# Design review of a minibinder against Endonuclease III

Target, Endonuclease III from Pseudomonadota: MLEQHNGEVPEDRAALEALPGVGRKTANVVLNTAFGWPTIAVDTHIFRVCNRTQFAPGKNVEQVEEKLLKVVPAEFKVDCHHWLILHGRYTCIARKPRCGSCIIEDLCEYKEKVDI

Starting binder: GRSPEEVMERMARRMSGPARRVFEKALRIARERGGSGEEFMRILAELIEEEVEEEEEVMELEMALFYFYLHLNR

Predicted structure:
């Protein structure tokens, strides 16, 4: 890692991922921690919420992350991961979303809303 | 559909009482200025910084601001 960068951590995701034992999540944590790099880890909850609402639709987690990074202002990039996970876990549930109590129901473009 | 103002009013009704009051204040001020959604967001962010002390209320309002920002930019 440090040989190519004069003893410093490279500010480059691809360079970090080339290192043994460093995958995408580890590289994102390093970039955020060392450089404040704006990353938003996308899990199954965020993937579902972003695709249902159409806030940041994508065919895979990498596409959803890319779109989120483009639209989310810097001040929210760290916190929005947590907020989106909580929304997917407790409101926009996979089996039966709780659209009747969803604060963003009117903004949401999901075609199969329930209890509205 | 619903007008942007009606959408914001419906969002407000689903918030906790303390957060709702701040959200509705921002909405009223924005209307008085003839403002857009962007003006509302600026006013809300300002009110959060100036008038809200409780961390839970700050988080609720910031989440609402975040979601509205996503709406405006999609």
């Amino acid at each position: 890692m440090l040989e190519q960068h004069n003893g410093e951590v490279p500010e480059d995701r691809a360079a970090l991922e080339a290192l043994p034992g460093v995958g995408r999540k580890t590289a994102n944590v390093v970039l955020n921690t060392a450089f404040g790099w704006p990353t938003i880890a996308v899990d199954t909850h965020i993937f579902r919420v972003c695709n249902r609402t159409q806030f940041a639709p994508g065919k895979n987690v990498e596409q959803v992350e890319e779109k989120l990074l483009k639209v989310v202002p810097a001040e929210f990039k760290v916190d929005c991961h947590h907020w989106l996970i909580l929304h997917g876990r407790y409101t926009c549930i996979a089996r039966k979303p709780r659209c009747g109590s969803c604060i963003i129901e009117d903004l949401c473009e999901y075609k199969e809303k329930v209890d509205i | 559909g619903r007008s942007p103002e009606e959408v914001m009013e419906r969002m407000a009704r689903r918030m906790s009482g303390p957060a709702r009051r701040v959200f509705e204040k921002a909405l009223r001020i924005a209307r008085e200025r003839g403002g857009s959604g962007e003006e509302f967001m600026r006013i809300l962010a300002e009110l959060i910084e100036e008038e809200v002390e409780e961390e839970e209320e700050v988080m609720e309002l910031e989440m609402a601001l975040f979601y509205f920002y996503l709406h405006l930019n999609r």

All structures and outcomes here came from a model's prediction of the interface, and none was confirmed by experiment.

## Helix 4 and the C-terminus

Trial 1 made the binder replacements p.Tyr67Met in helix 4 and p.Arg74His at the C-terminus, and scored far below the starting design, which stayed the parent (the best design so far). Tyr67 had rested against target Leu84, His87 and Ile104, while Arg74 had formed a salt bridge with target Glu109 and hydrogen bonds to the backbone of Thr53 and Leu107. The variant could not be placed reliably, and neither replacement could be singled out.

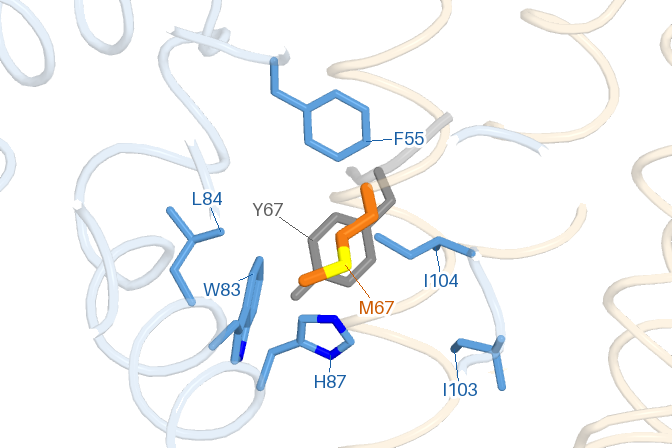
The p.Tyr67Met site, with the old side chain in gray, the new one in orange, and target residues including Leu84, His87 and Ile104 in blue. Each close-up shows one of several predicted models, with close polar atoms joined by dashes; the text goes by what most predictions agree on, which may be fewer bonds.

Trial 2 combined p.Glu62Leu and p.Asn73Ile in helix 4, and computed binding went down. Leu62 removed a negative charge near target Asp79 and still touched Trp83, and Ile73 kept the contact with target Val71. Binder Leu70 lost its own contact with that valine, but new hydrogen bonds appeared elsewhere, so the contacts gave no clear explanation.

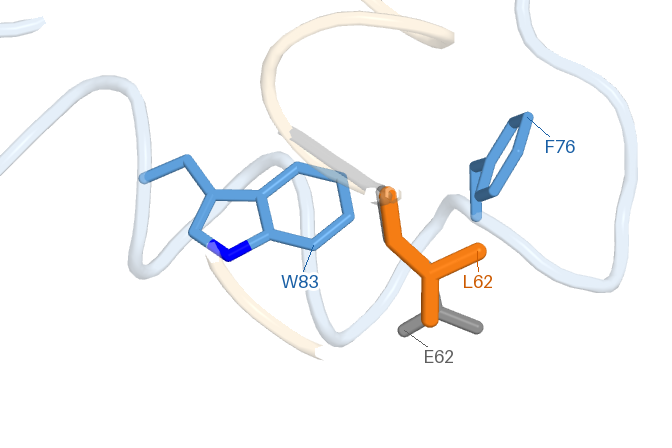
The p.Glu62Leu site beside target Phe76 and Trp83.

With p.Phe66Leu and p.Leu70Ala, the design in trial 3 was far less likely to bind, by the model. Phe66 had sat among target Val72, Phe76, Cys80, Trp83 and Leu84, and Leu70 against target Phe55 and Val71. No dependable complex emerged; shrinking both side chains probably left this hydrophobic surface poorly filled.

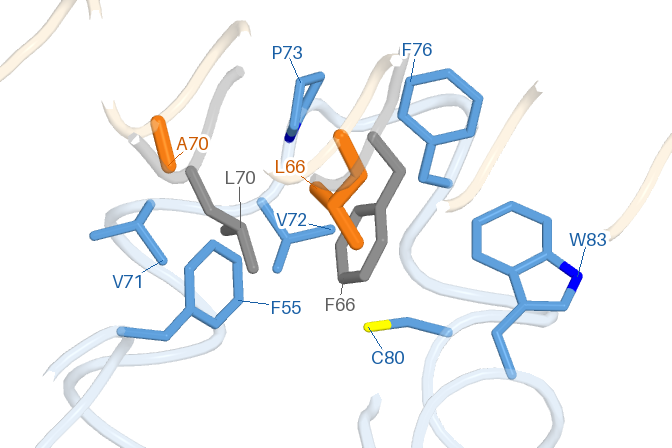
Replacements p.Phe66Leu and p.Leu70Ala near target Phe55, Val71, Phe76 and Trp83.

## Helix 1 and the surface around target Ile103

Trial 4 introduced p.Arg10Tyr in helix 1, and computed binding fell sharply. Arg10 had formed a salt bridge with target Asp106, whereas the tyrosine lay against target Ile103. Binder Met11 also lost contact with target Leu107. An aromatic contact was apparently a poor substitute for a positive charge beside this acidic part of the target.

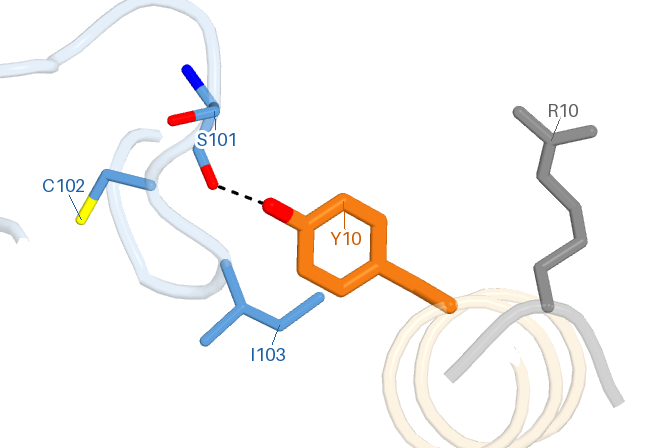
The p.Arg10Tyr site near target Ser101, Cys102 and Ile103, with the old binder laid onto the new pose.

Trial 5 paired p.Met63Phe with p.Tyr67Phe in helix 4, scored above the parent and took its place. Met63 had reached only target Trp83, while Phe63 also reached His87, Ile103 and Ile104. Phe67 kept target Leu84 and Ile104 and exchanged His87 for Phe55. A broader ring at 63 and the loss of a hydroxyl at 67 could each suit this largely nonpolar surface, and their contributions were not separated.

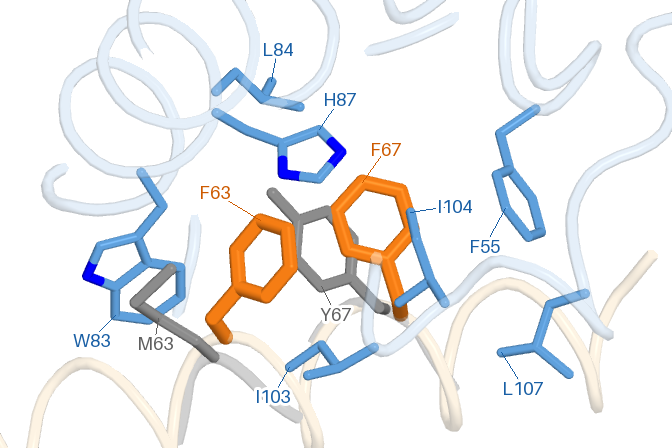
Replacements p.Met63Phe and p.Tyr67Phe among target Phe55, Trp83, His87, Ile103 and Ile104.

In trial 6, p.Arg14Glu and p.Leu70Ile sent computed binding far down. Arg14, in helix 1, had made a salt bridge with target Glu105 and a hydrogen bond to the backbone of Cys102. Glutamate would be expected to be repelled there, and a beta-branched isoleucine at 70 might fit differently against target Phe55 and Val71. The predicted complex was too uncertain to check either idea.

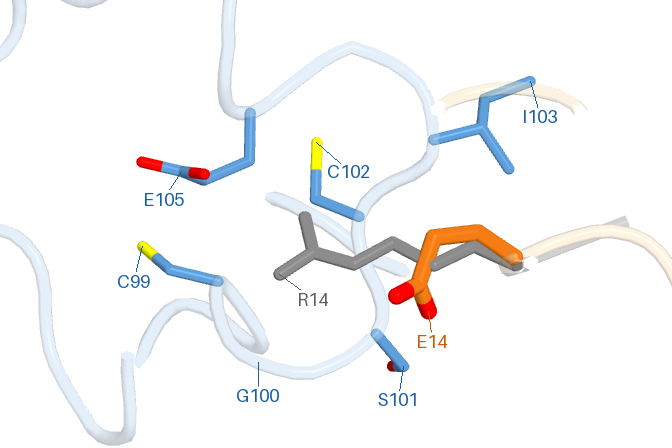
The p.Arg14Glu site facing target Gly100, Cys102, Ile103 and Glu105.

## Helix 4 along target Phe55, Phe76 and Trp83

Trial 7, carrying p.Phe63Leu and p.Phe66Met, scored below the parent. Leu63 kept target His87 and Ile103 but lost Trp83 and Ile104, and Met66 touched only target Phe76 and Cys80. Neither position now met the tryptophan, so thinner packing at the center of the interface was a plausible cause.

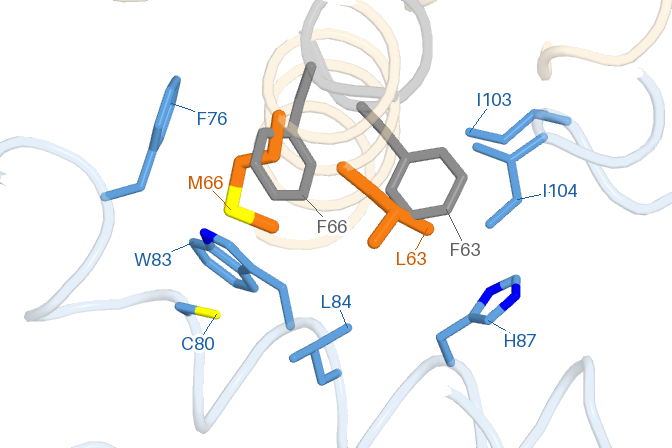
Replacements p.Phe63Leu and p.Phe66Met near target Phe76, Cys80, Trp83 and His87.

Trial 8 made p.Leu70His alone, leaving the design less likely to bind, by the model. His70 stayed against target Phe55 but lost Val71, and binder Phe66 shifted from target Cys80 and Leu84 toward Phe55 and Pro73. The more polar ring seemed a poorer match for this hydrophobic patch.

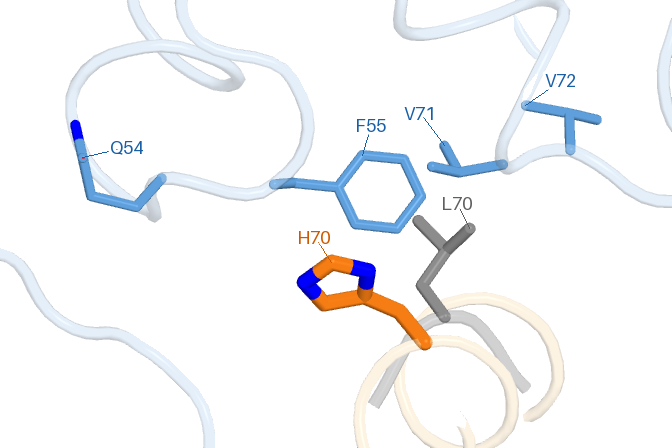
The p.Leu70His site with target Gln54, Phe55, Val71 and Val72.

With p.Glu62Arg in trial 9, computed binding went down. Arginine turned a like-charge approach to target Asp79 into a salt bridge and kept the Trp83 contact. However, binder Phe63 lost target Ile104, and binder His71 lost target Phe55. The new charge pair may have been worth less than the packing that disappeared.

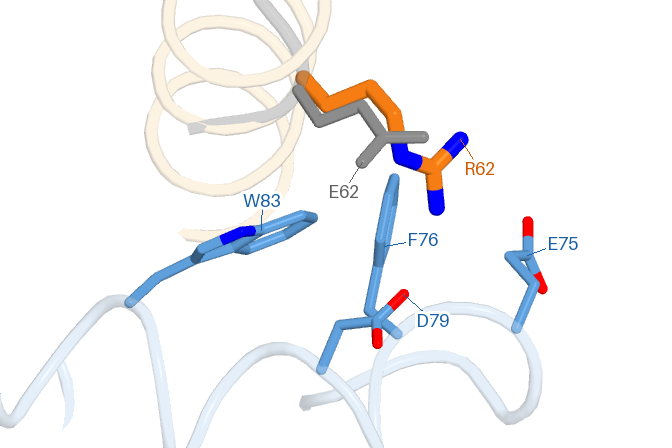
The p.Glu62Arg site with target Glu75, Phe76, Asp79 and Trp83.

Trial 10 put p.Glu62Arg and p.Leu70His together and scored far below the parent, a larger drop than either had caused alone. Arg62 again paired with target Asp79 but moved from Trp83 to Phe76. His70 retained both target Phe55 and Val71, while binder Arg74 lost its hold on target Thr53 and Phe55. The disturbance appeared to spread to the C-terminus.

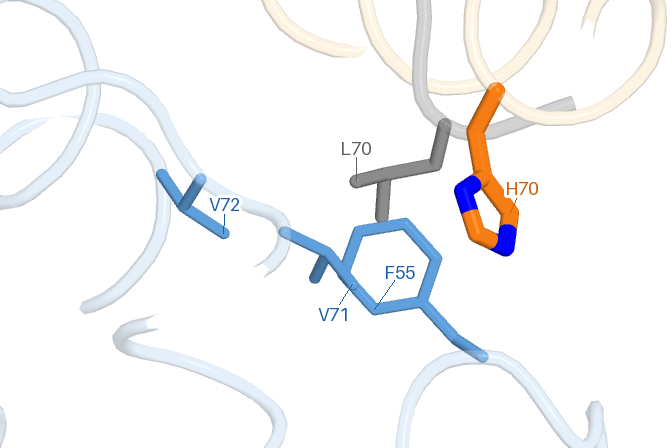
The p.Leu70His site beside target Phe55, Val71 and Val72.

Trial 11 shortened two helix 4 side chains through p.Glu60Asp and p.Leu65Val, and the design was far less likely to bind, by the model. Position 60 still only grazed target Ile103, and Val65 still met target Phe76, although binder Arg2 lost its salt bridge with target Asp106. The local contacts did not explain so large a drop. Both new residues favor helices less than those they replaced, which may have contributed.

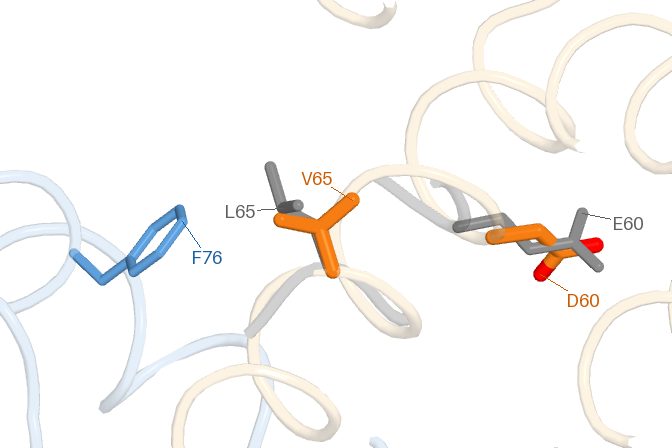
Replacements p.Glu60Asp and p.Leu65Val, shown with target Phe76.

## Both ends of the binder around target Leu107

Trial 12 made the loop replacements p.Met15Phe and p.Arg74Tyr, and computed binding dropped steeply. Phe15 made fuller contact with target Ile103 than methionine had. Tyr74 lay against target Val71, giving up the Glu109 salt bridge and the backbone hydrogen bonds, and binder Arg2 again parted from target Asp106. These polar losses probably outweighed the added packing.

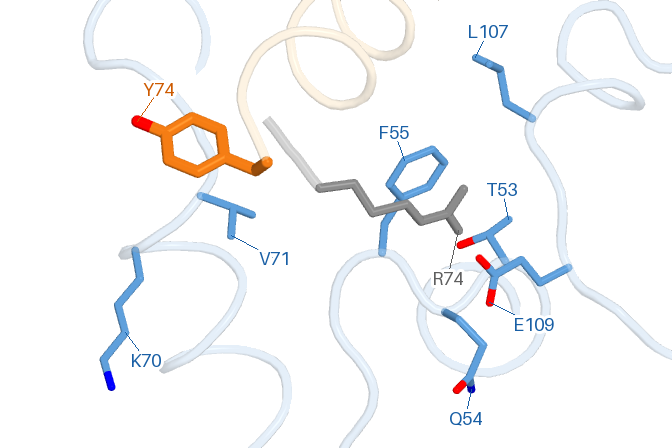
The p.Arg74Tyr site near target Thr53, Val71, Leu107 and Glu109.

In trial 13, p.Met11Gln and p.Arg74Gln scored far below the parent. Met11 had given target Leu107 a nonpolar partner on helix 1, and a neutral glutamine at 74 could not reproduce the salt bridge with target Glu109. Either change could have mattered, but the model found no reliable arrangement to inspect.

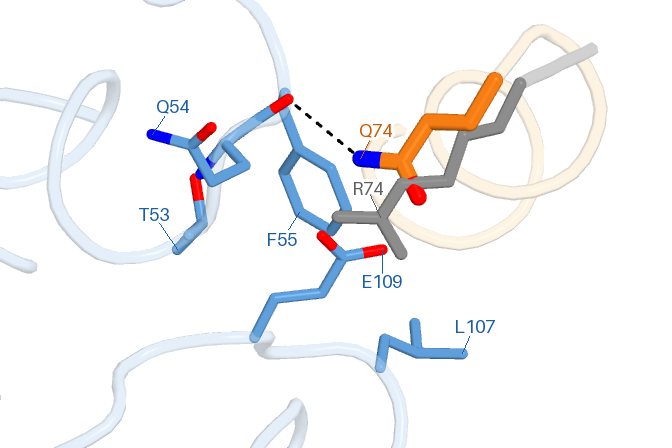
The p.Arg74Gln site near target Thr53, Phe55, Leu107 and Glu109.

Trial 14 placed p.Val7His in helix 1 and scored about level with the parent, so it was not carried forward. His7 preserved the contacts with target Asp106 and Leu107 and added a hydrogen bond to Asp106. That bond may have only repaid the cost of taking polar groups out of water.

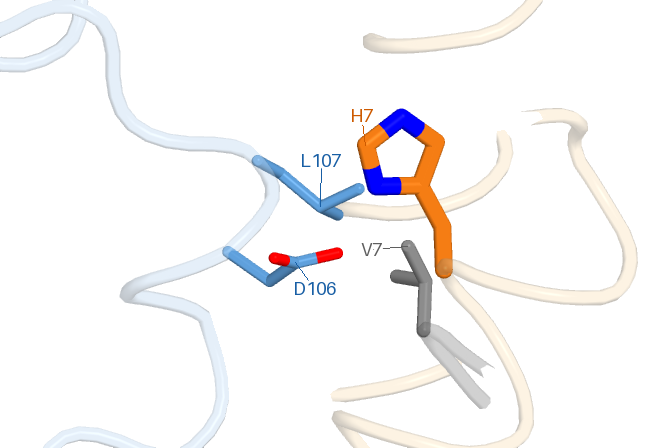
The p.Val7His site beside target Asp106 and Leu107.

## The hydrophobic center and its borders

After p.Phe63Tyr and p.Arg74Leu in trial 15, the design was far less likely to bind, by the model. Tyrosine added a hydroxyl to a ring that had sat among target Trp83, His87, Ile103 and Ile104, while leucine removed the terminal side chain's charge and hydrogen-bond donors. The binder's placement was uncertain, leaving both as possible causes.

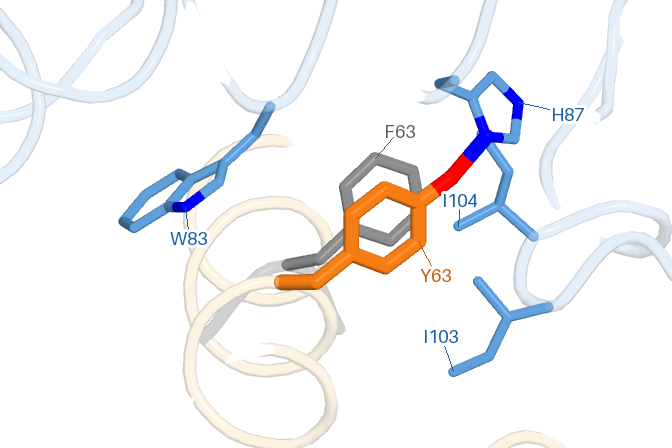
The p.Phe63Tyr site among target Trp83, His87, Ile103 and Ile104.

Trial 16 made p.Phe66Met alone; computed binding went up, and this design became the parent. Met66 kept target Val72, Phe76, Cys80 and Trp83, though not Leu84, and binder Met59 gained contact with target Trp83. A flexible nonpolar chain may have let the helix settle better than the rigid ring did. Trial 7 differed from this design only by p.Phe63Leu, which pointed to that replacement as the source of its decline.

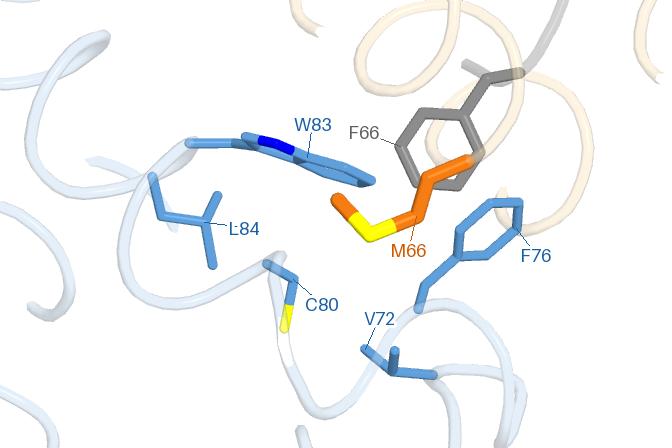
The p.Phe66Met site among target Val72, Phe76, Cys80, Trp83 and Leu84.

Trial 17 combined p.Met15Tyr with p.Met66Val and scored far below the new parent. Tyr15 leaned on target Ile103, while Val66 lost target Val72 and Cys80 and met Phe55 and Pro73 instead. Binder Arg2 and Arg10 lost salt bridges with target Asp106 and Glu105, respectively. Valine may have been too short for the pocket, though the bulkier loop residue could also have shifted the binder.

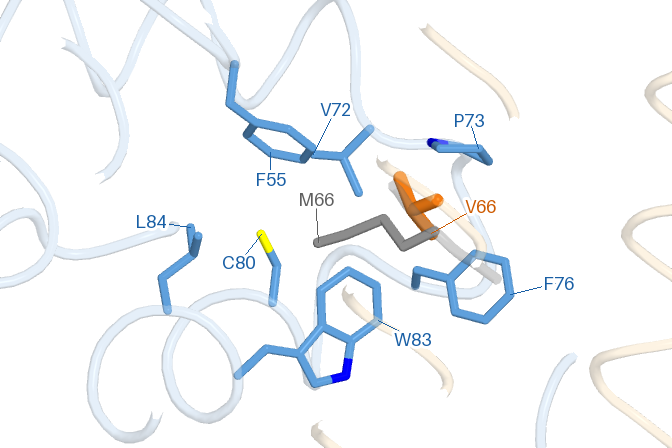
The p.Met66Val site near target Phe55, Val72, Pro73, Phe76, Cys80 and Trp83.

With p.Ala45Gly in helix 3, trial 18 left computed binding essentially unchanged, and the parent was retained. Both alanine and glycine only brushed target Lys25, consistent with a position that contributed little to the interface.

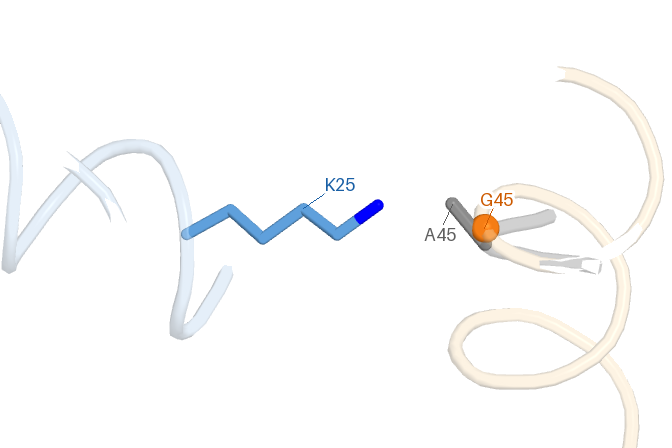
The p.Ala45Gly site near target Lys25.

Trial 19 introduced p.Leu70Trp and p.His71Asn near the end of helix 4, giving a design that was more likely to bind, by the model, and both were kept. Trp70 retained target Phe55 and Val71 and extended to Gln54 and Leu107, while Asn71 kept target Leu107 but released Phe55. Binder Arg74 lost target Thr53 and Phe55 but still formed its salt bridge with Glu109. The large indole may have covered the patch better with a smaller neighbor beside it, but neither replacement was tested alone.

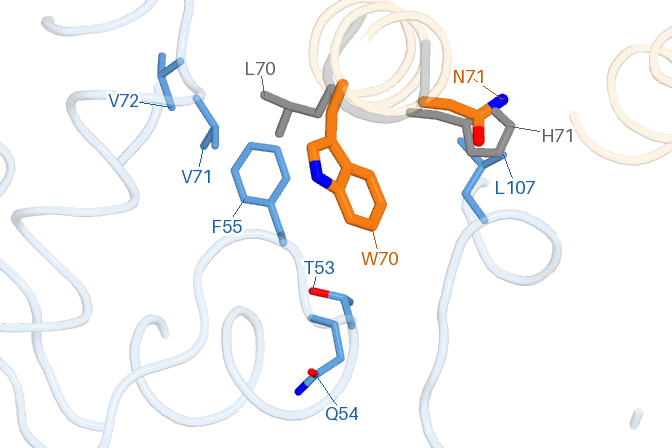
Replacements p.Leu70Trp and p.His71Asn near target Gln54, Phe55, Val71 and Leu107.

## The whole interface

The best design came from trial 19 and scored far above the start, carrying p.Met63Phe, p.Phe66Met, p.Tyr67Phe, p.Leu70Trp and p.His71Asn.

Final binder: GRSPEEVMERMARRMSGPARRVFEKALRIARERGGSGEEFMRILAELIEEEVEEEEEVMELEFALMFFYWNLNR

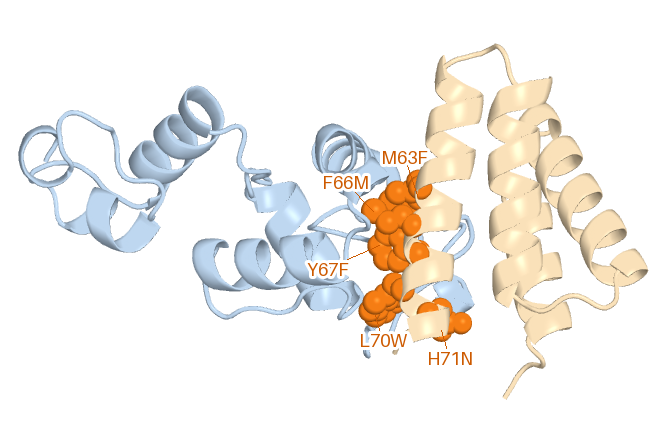
The final complex, with the target in pale blue, the binder in pale orange and the side chains that differ from the start as orange spheres.

The predictions favored a hydrophobic face on binder helix 4. It had phenylalanine at 63 against target Trp83, His87, Ile103 and Ile104, flexible methionine at 66 reaching target Val72 and Cys80, and phenylalanine at 67 beside target Phe55 and Leu84. Tryptophan at 70, accompanied by asparagine at 71, covered target Phe55 and Val71. Around this face, the predictions favored arginines at binder positions 10, 14 and 74, paired with target Asp106, Glu105 and Glu109, although only Arg10 was tested alone.

The model disfavored every design that lost one of those arginines, as well as leucine at 63 and histidine at 70. Shorter side chains at 65 or 66 also fared poorly, though only paired replacements tested them. Relieving the like-charge contact at binder Glu62 or adding a hydrogen bond at position 7 brought no predicted gain, so the predictions favored keeping the core packing and surrounding arginines over adding isolated polar contacts.